Designing a minibinder against a GntR-type helix-turn-helix domain

The site on this target, an HTH gntR-type domain-containing protein from Actinomycetes, poses a problem of mixed chemistry. It combines positively charged arginines, greasy and aromatic side chains, and loops with exposed backbone groups. A 65-residue helical binder has to complement all of these while paying for any polar group that it strips of water.

Target sequence: MTDRSQIPEFDPQGPQLVYVALADHIAARIAAGQLAPGARLPAERDLAEEYGVAYLTVRRAARVLRERGLILTVHGKGTFVVDPLPTDEDQQRV

Starting binder sequence: SASSEEEEQFIRNSFKEMNDLAKEFAALVASGEYSPEEVEELRKSLEEAKAEILRGIETYLAKNQ

Predicted structure:
């Protein structure tokens, strides 16, 4: 029942910029399957409340996650975990 | 040392992020698409985001004193 316990708790006081730490934390949850491929993420205001961070910090973290190809935003519909996750590079690895 | 270079980079990145947040806030206000109440909410978010960054700097400096 324990995940590997290697997903760090979100720490806004660490040595990383807060939005980077948040993006890394959410990316880790996606990789662990806690946020399923294709699932809708909570709204940015709800994420800000959940993690105790500023709304603008969540916006910056979401940008990082989109740049990594882990989430996508559908205007008027919300933000979703990409399905399938970007792990099929083994076919194209050189 | 490596910690000194990491400290300098972190502080530099932190100030850059605060500037980028201020620019984002200014652009949102300039768009004219937000009510005064919504602009106030955005302003509070900017202040909160900057405070988050400043506390990170303080924590880092205290650890490396």
């Amino acid at each position: 029942m324990t995940d590997r316990s290697q997903i760090p708790e979100f720490d806004p006081q660490g040595p990383q910029l807060v939005y980077v730490a948040l993006a890394d934390h959410i990316a880790a949850r996606i990789a662990a399957g806690q946020l399923a491929p294709g699932a809708r993420l909570p709204a940015e205001r709800d994420l800000a409340e959940e993690y105790g961070v500023a709304y603008l910090t969540v916006r910056r973290a979401a940008r990082v996650l989109r740049e990594r190809g882990l989430i996508l935003t559908v205007h008027g519909k919300g933000t979703f975990v990409v399905d399938p996750l970007p792990t099929d590079e083994d076919q194209q690895r050189v | 040392s490596a910690s000194s270079e990491e400290e300098e980079q972190f502080i530099r990145n932190s100030f850059k992020e605060m500037n980028d947040l201020a620019k984002e806030f200014a652009a949102l206000v300039a768009s004219g698409e937000y009510s005064p109440e919504e602009v106030e909410e955005l302003r509070k978010s900017l202040e909160e985001a900057k405070a988050e960054i400043l506390r990170g700097i303080e924590t880092y400096l205290a650890k490396n004193q």

All structures and effects on binding here are computed, drawn from a model's judgment of the interface, and none is measured. Each design mutates the binder and is compared with the current lead, which at first is the starting sequence.

1. Glu24, in the binder's first helix, forms a salt bridge with the target's Arg59. Does Glu24Asp weaken the predicted interaction? No, it is essentially unaffected, and the lead stays. Asp24 pairs with target Arg60 instead, while binder Glu52 loses contact with target Val18. With several arginines nearby, a shorter acid can apparently find another partner.

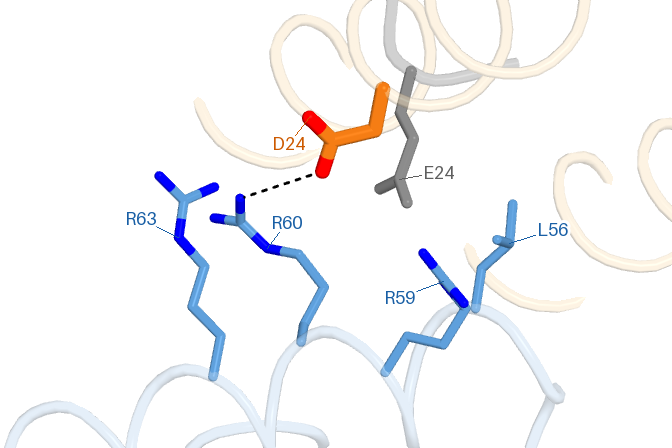
Glu24Asp near target Leu56, Arg59, Arg60 and Arg63, with the old side chain in gray, the new one in orange and the target's residues in blue. Only one of the repeated predictions is pictured each time, with dashes for its possible hydrogen bonds; the text counts only contacts that most of the models share.

2. Ala49, in the binder's second helix, only grazes the target's Ala54 and Thr57. Does Ala49Gly sacrifice predicted binding strength? Yes, a great deal, and the mutation is dropped. The model can no longer place the binder reliably. Such light contacts hardly explain the loss, but glycine favors helices much less than alanine does, and removing the methyl group may also leave a gap.

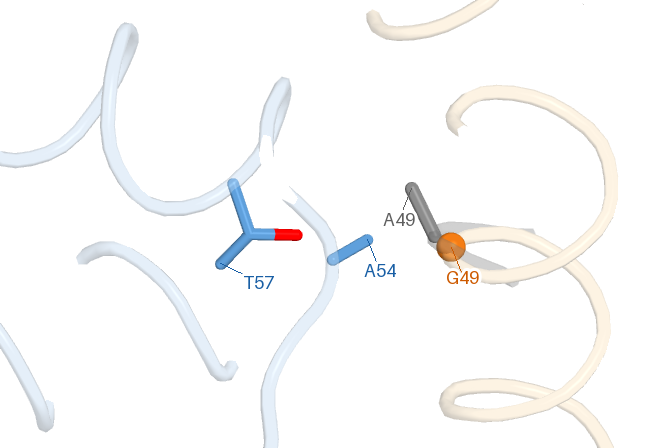
Ala49Gly beside target Ala54 and Thr57.

3. Phe10, in the binder's first helix, lies against the target's loop at Pro15, Gln16 and Leu17. Would the Phe10Tyr variant be preferred over the current lead? No, neither is predicted to bind better, so Phe10 stays. Tyr10 rests on target Pro15 and hydrogen-bonds to its backbone, but gives up Gln16 and Leu17. The new bond probably just offsets the lost packing.

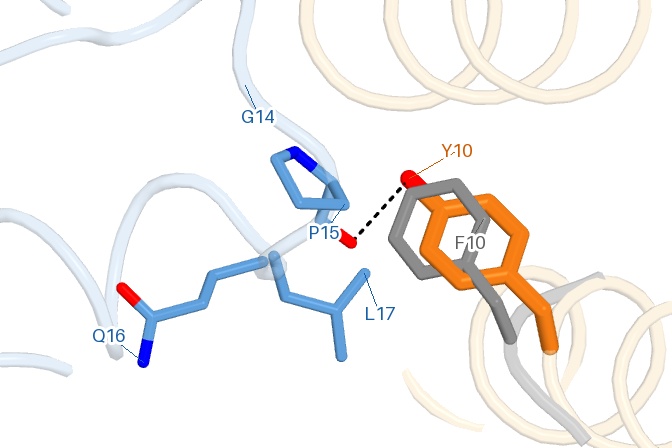
Phe10Tyr at the target loop from Gly14 to Leu17.

4. Leu42, in the binder's second helix, rests against the target's Tyr55. Can the Leu42Trp variant out-bind the current lead in the model? No, it falls far short and is set aside. No dependable bound arrangement emerges. Pairing aromatic rings can be favorable, but the rigid indole is likely too large for the space that leucine fills.

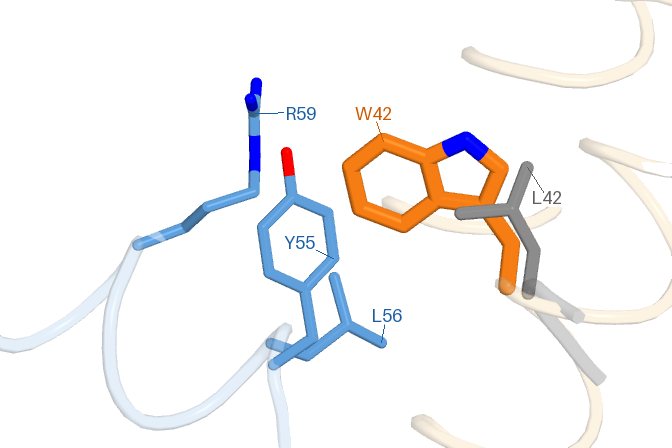
Leu42Trp with target Tyr55, Leu56 and Arg59.

5. Ser45, in the binder's second helix, hydrogen-bonds to the backbone of the target's Tyr55 and Leu56 and touches the latter residue closely. Does the Ser45Met variant lose predicted affinity? Yes, the loss is large, and the lead is unchanged. The variant's position on the target becomes uncertain. Methionine has no hydroxyl to replace those bonds, and it probably needs more room than so close an approach to the backbone allows.

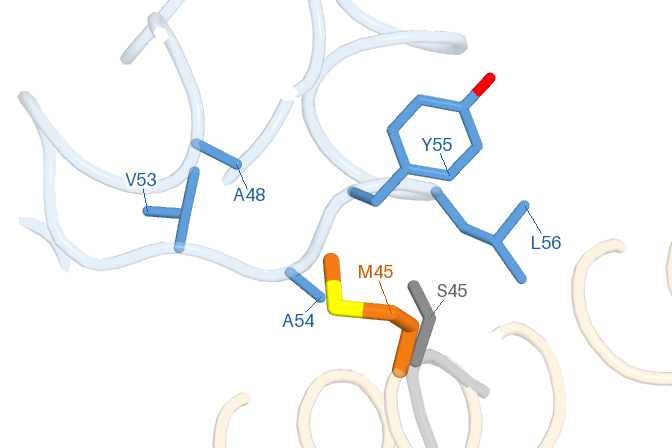
Ser45Met laid onto the lead's pose, near target Val53, Ala54, Tyr55 and Leu56.

6. Asn13, in the binder's first helix, makes only glancing contact with the target's Leu17. Does Asn13Lys weaken the modelled interaction? No, the interaction tightens, and this design becomes the current lead. Lys13 likewise only brushes target Leu17, so the contacts do not explain the gain. One possibility is that lysine suits a helix better than asparagine does.

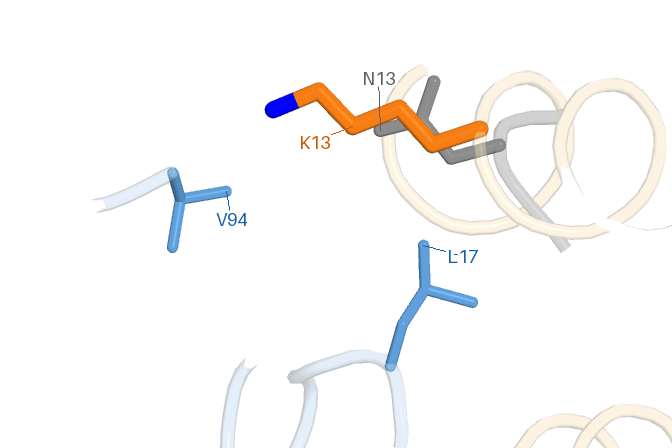
Asn13Lys with target Leu17 and Val94.

7. In the current lead, binder Glu24 forms salt bridges with the target's Arg59 and Arg63. Does Glu24Ala sacrifice computed binding strength? Yes, the drop is severe, and Glu24 is kept. The model finds no convincing complex. Since aspartate is tolerated here and alanine is not, the negative charge facing the arginines seems to be what matters.

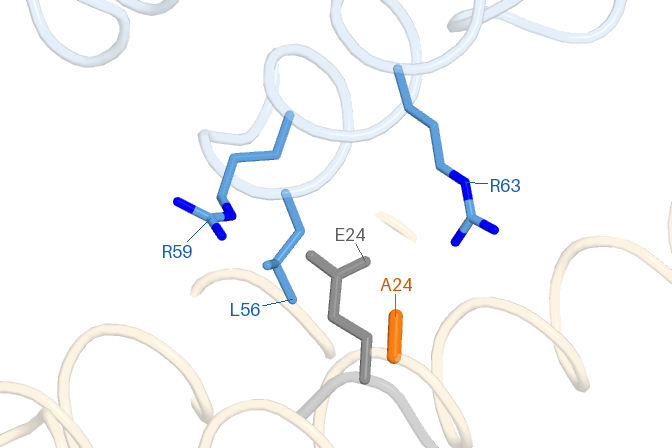
Glu24Ala facing target Leu56, Arg59 and Arg63.

8. Binder Ala49 sits just within reach of the target's Ala54 and Thr57. Would the Ala49Trp variant be preferred for engaging the target? No, the current lead is predicted to bind far better and remains in place. The variant has no well-defined docking position. Tryptophan probably forces the surfaces apart. Together with the glycine result, this suggests a need for a small residue that also supports the helix.

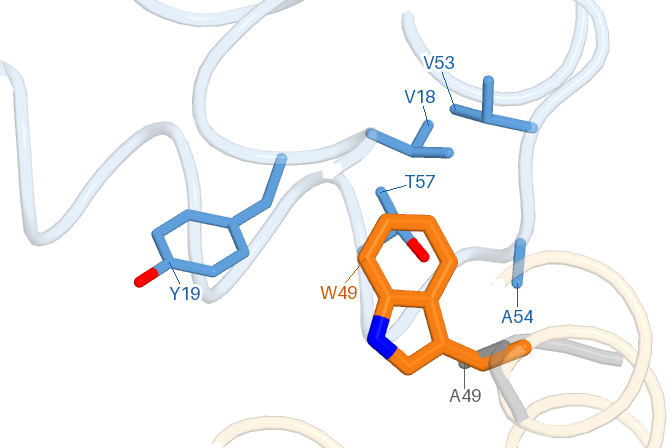
Ala49Trp overlaid on the lead's pose, among target Val18, Tyr19, Val53, Ala54 and Thr57.

9. Leu28, in the binder's first helix, leans on the target's Arg59. Can the Leu28Phe variant out-bind the current lead? No, it is predicted to fall well short and is discarded. The model cannot settle on how it binds. Phenylalanine keeps the hydrophobic character, so its larger, flatter shape is the likely difficulty.

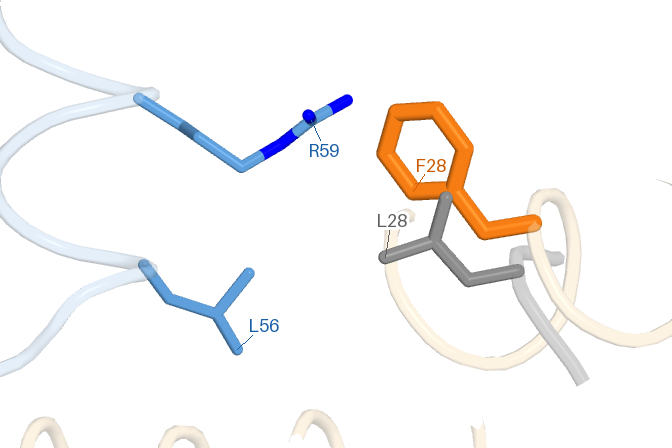
Leu28Phe next to target Leu56 and Arg59.

10. Leu21, in the binder's first helix, makes hydrophobic contact with the target's Leu56. Does the Leu21Met variant lose affinity? Yes, predicted affinity falls, and Leu21 stays. Met21 still meets target Leu56, so no missing partner accounts for the result. The flexible, unbranched chain may fit less snugly or cost more to hold still.

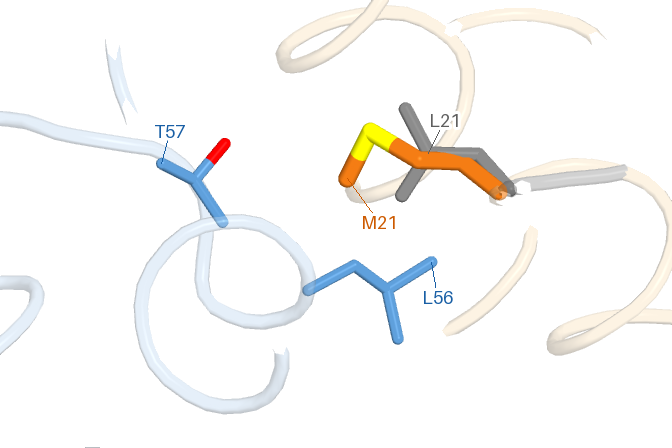
Leu21Met against target Leu56 and Thr57.

11. The current lead, which carries Lys13, still uses Ser45 to contact target Leu56 and to hydrogen-bond with the backbone of target Tyr55 and Leu56. Does Ser45Met weaken the predicted interaction in this background? Yes, it weakens it greatly and is again rejected. Once more the binder cannot be placed with any certainty. The repeat supports a local need for a small hydrogen-bonding group, though methionine cannot separate the effect of size from that of polarity.

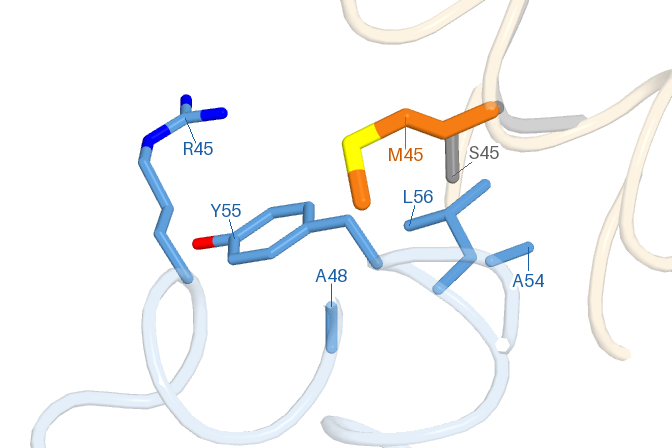
Ser45Met superimposed on the lead's pose, near target Arg45, Ala54, Tyr55 and Leu56.

12. Binder Leu28 lies against the target's Arg59, whose side chain has both a hydrocarbon stem and a charged tip. Does Leu28Asn sacrifice binding strength? Yes, the computed loss is large, and the lead stands. Asn28 hardly reaches Arg59, and a new salt bridge between binder Glu24 and target Arg60 does not compensate. Asparagine roughly shares leucine's branching, but it is smaller and polar, and probably cannot supply the same nonpolar packing.

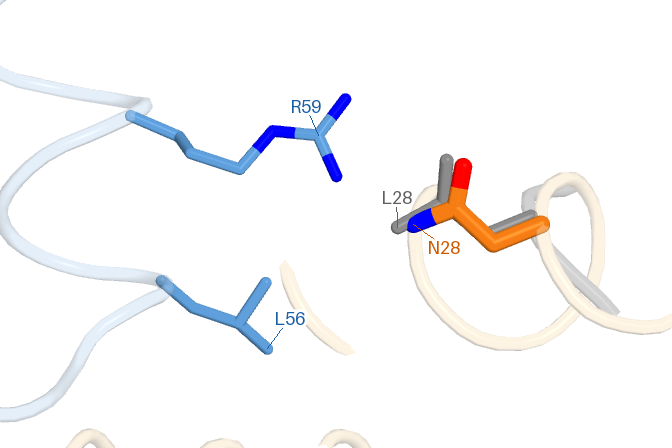
Leu28Asn near target Leu56 and Arg59.

13. Leu28Ile exchanges the binder leucine that touches target Arg59 for its isomer. Would this variant be preferred over the current lead? No, the lead is predicted to bind better and is retained, though the margin is smaller than with phenylalanine or asparagine. Ile28 makes no lasting contact with the target. Binder Leu21 shifts from target Leu56 to Arg60, binder Glu24 gains a salt bridge with Arg60, and binder Glu17 stops packing against that arginine. Taken together, the substitutions suggest that position 28 needs leucine's shape as well as its greasiness.

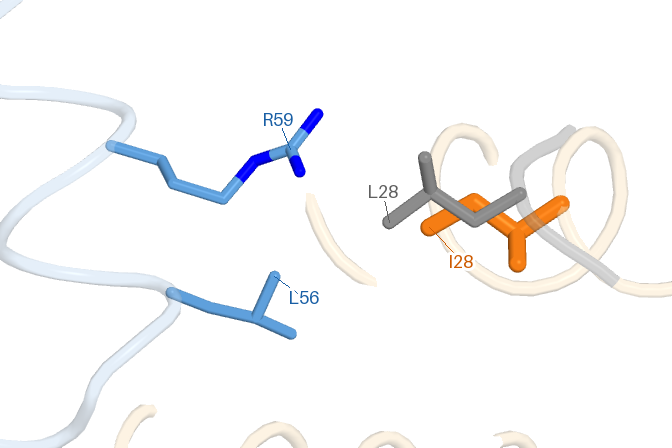
Leu28Ile alongside target Leu56 and Arg59.

14. Glu48, in the binder's second helix, just skims the target's Ala54. Can the Glu48Lys variant out-bind the current lead? Yes, in the prediction it can, and it takes over as lead. Lys48 lies along target Val53 and Ala54. Farther down the helix, binder Thr59 now meets target Gly14 and Pro15, and binder Lys63 also reaches Pro15. No new salt bridge appears, so the gain may come from lysine's long hydrocarbon stem and a closer seating of the helix.

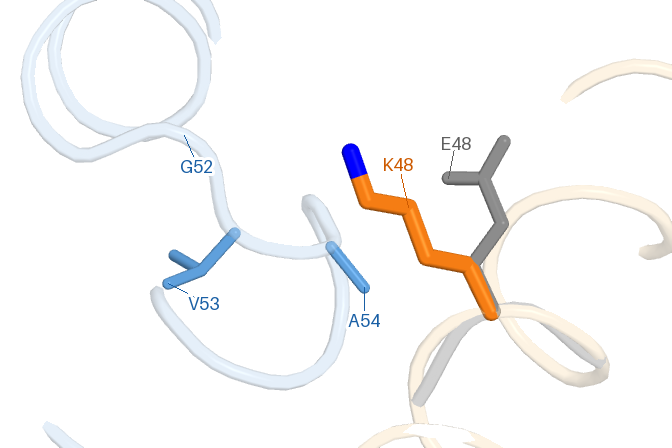
Glu48Lys beside target Gly52, Val53 and Ala54.

15. Gly56, in the binder's second helix, has only faint contact with the target's Gly14, Pro15 and Gln16. Does the Gly56Asn variant lose predicted affinity? No, it gains affinity and becomes the current lead. Asn56 hydrogen-bonds to the backbone of target Gly14 and Gln16 and nestles against target Val18. Nearby, binder Glu6 picks up target Pro15, and binder Phe10 trades target Gln16 for Gly14 and Leu17. Binder Glu52 loses target Val18, and binder Ile53 loses target Leu17. An amide can both donate and accept hydrogen bonds, and satisfying the loop's backbone likely outweighs those losses.

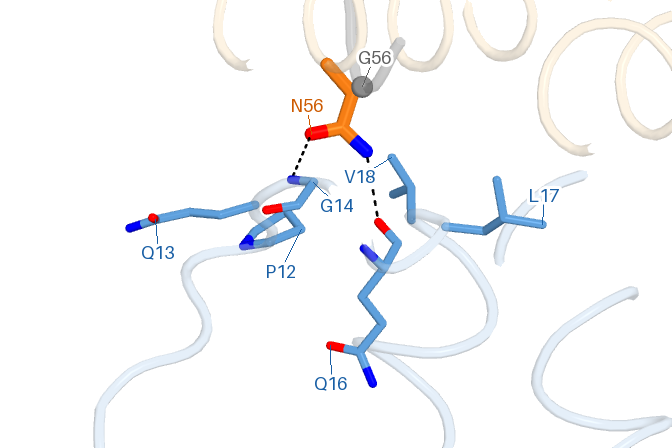
Gly56Asn at target Gln13, Gly14, Gln16, Leu17 and Val18.

16. Binder Lys13 now sits against the target's Leu17. Does Lys13Gln weaken the modelled interaction? No, it is essentially unaffected, and the lead keeps Lys13. Gln13 makes the same contact. Positive charge therefore seems unnecessary here, and lysine's earlier advantage over asparagine may reflect length or helix preference, both of which glutamine also offers.

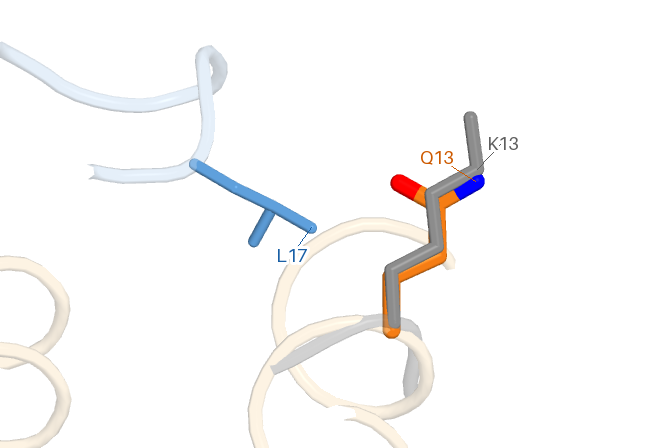
Lys13Gln next to target Leu17.

17. Lys16, in the binder's first helix, has no consistent contact with the target. Does Lys16Arg sacrifice binding strength? No, predicted strength is preserved, and the lead does not change. Arg16 also stays clear of the target. Exchanging one positive side chain for another away from the interface presumably gives the target little to respond to.

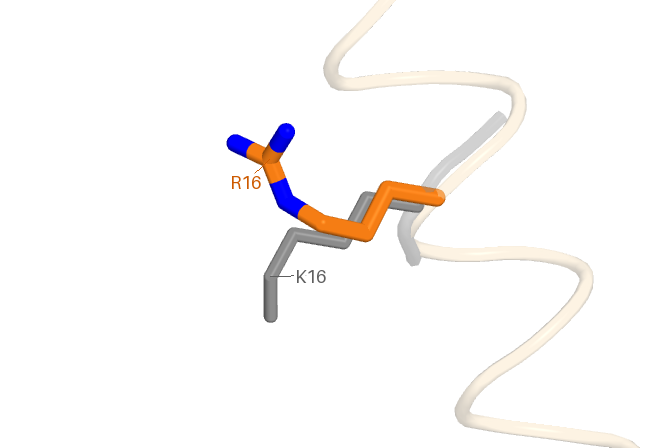
Lys16Arg, with no target residue close enough to be drawn.

18. Glu52, in the binder's second helix, contacts the target's Val53 and Ala54 and hydrogen-bonds to the Ala54 backbone and to Thr57. Would the Glu52Tyr variant be preferred over the current lead? No, the lead is expected to bind far better and keeps its place. The model yields no trustworthy complex for the variant. A bulky ring with a lone hydroxyl probably cannot reproduce the carboxylate's hydrogen bonds in the same space.

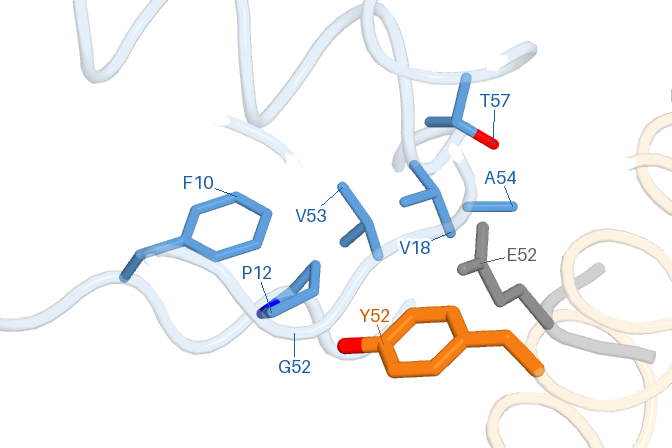
Glu52Tyr among target Val18, Gly52, Val53, Ala54 and Thr57.

19. In the current lead, binder Glu24 still pairs with the target's Arg59 and Arg63. Can the Glu24Asp variant out-bind it? No, the prediction is a tie, and Glu24 stays. Asp24 keeps the salt bridge to Arg63 but not the one to Arg59. As before, having an acid here appears to count for more than which arginine it reaches.

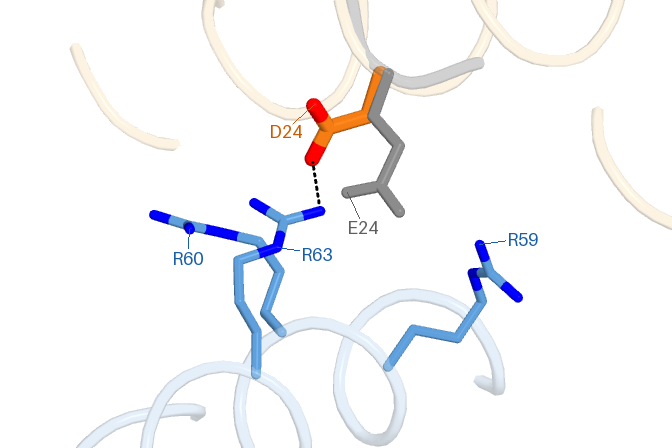
Glu24Asp facing target Arg59, Arg60 and Arg63.

The best design overall carries Asn13Lys, Glu48Lys and Gly56Asn. It is predicted to bind far better than the starting sequence, and its interface is modelled with confidence.

Final binder sequence: SASSEEEEQFIRKSFKEMNDLAKEFAALVASGEYSPEEVEELRKSLEKAKAEILRNIETYLAKNQ

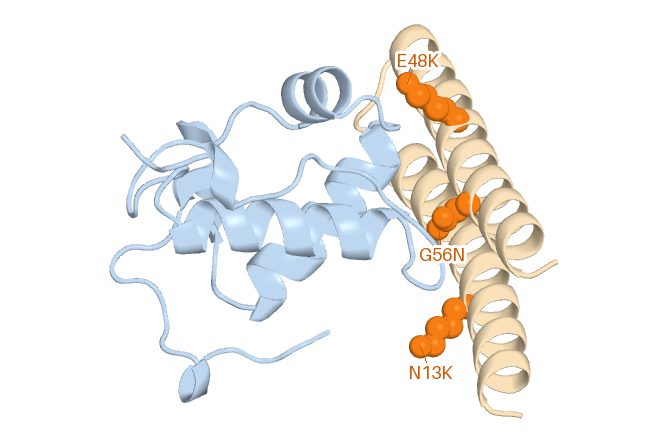
The whole final complex, with the target in pale blue, the binder in pale orange and the side chains that differ from the start as orange spheres.

The predictions favor a binder that answers each part of this site with its own chemistry. At the target's arginines, they favor an acid at binder position 24, either glutamate or aspartate, with leucine at position 28 against Arg59. Binder Glu17 also pairs with target Arg60, although no mutation tests it. Around target Tyr55 and Leu56, they favor leucines at binder positions 21 and 42.

Where the binder approaches the target's backbone, the predictions favor well-fitted polar groups: Ser45 for target Tyr55 and Leu56, Glu52 for target Ala54 and the neighboring Thr57, and Asn56 for target Gly14 and Gln16. Binder position 49 does best with alanine, and position 48 with lysine lying along target Val53 and Ala54. There is more freedom at the binder's first helix near the target loop, where position 10 accepts phenylalanine or tyrosine and position 13 lysine or glutamine. Position 16, off the interface, takes lysine or arginine.

The predictions disfavor the bulky replacements tried at binder positions 42, 45, 49 and 52, glycine at 49, and removal of the charge at 24. They also disfavor swapping the leucines at 21 and 28, even for hydrophobic residues of similar size.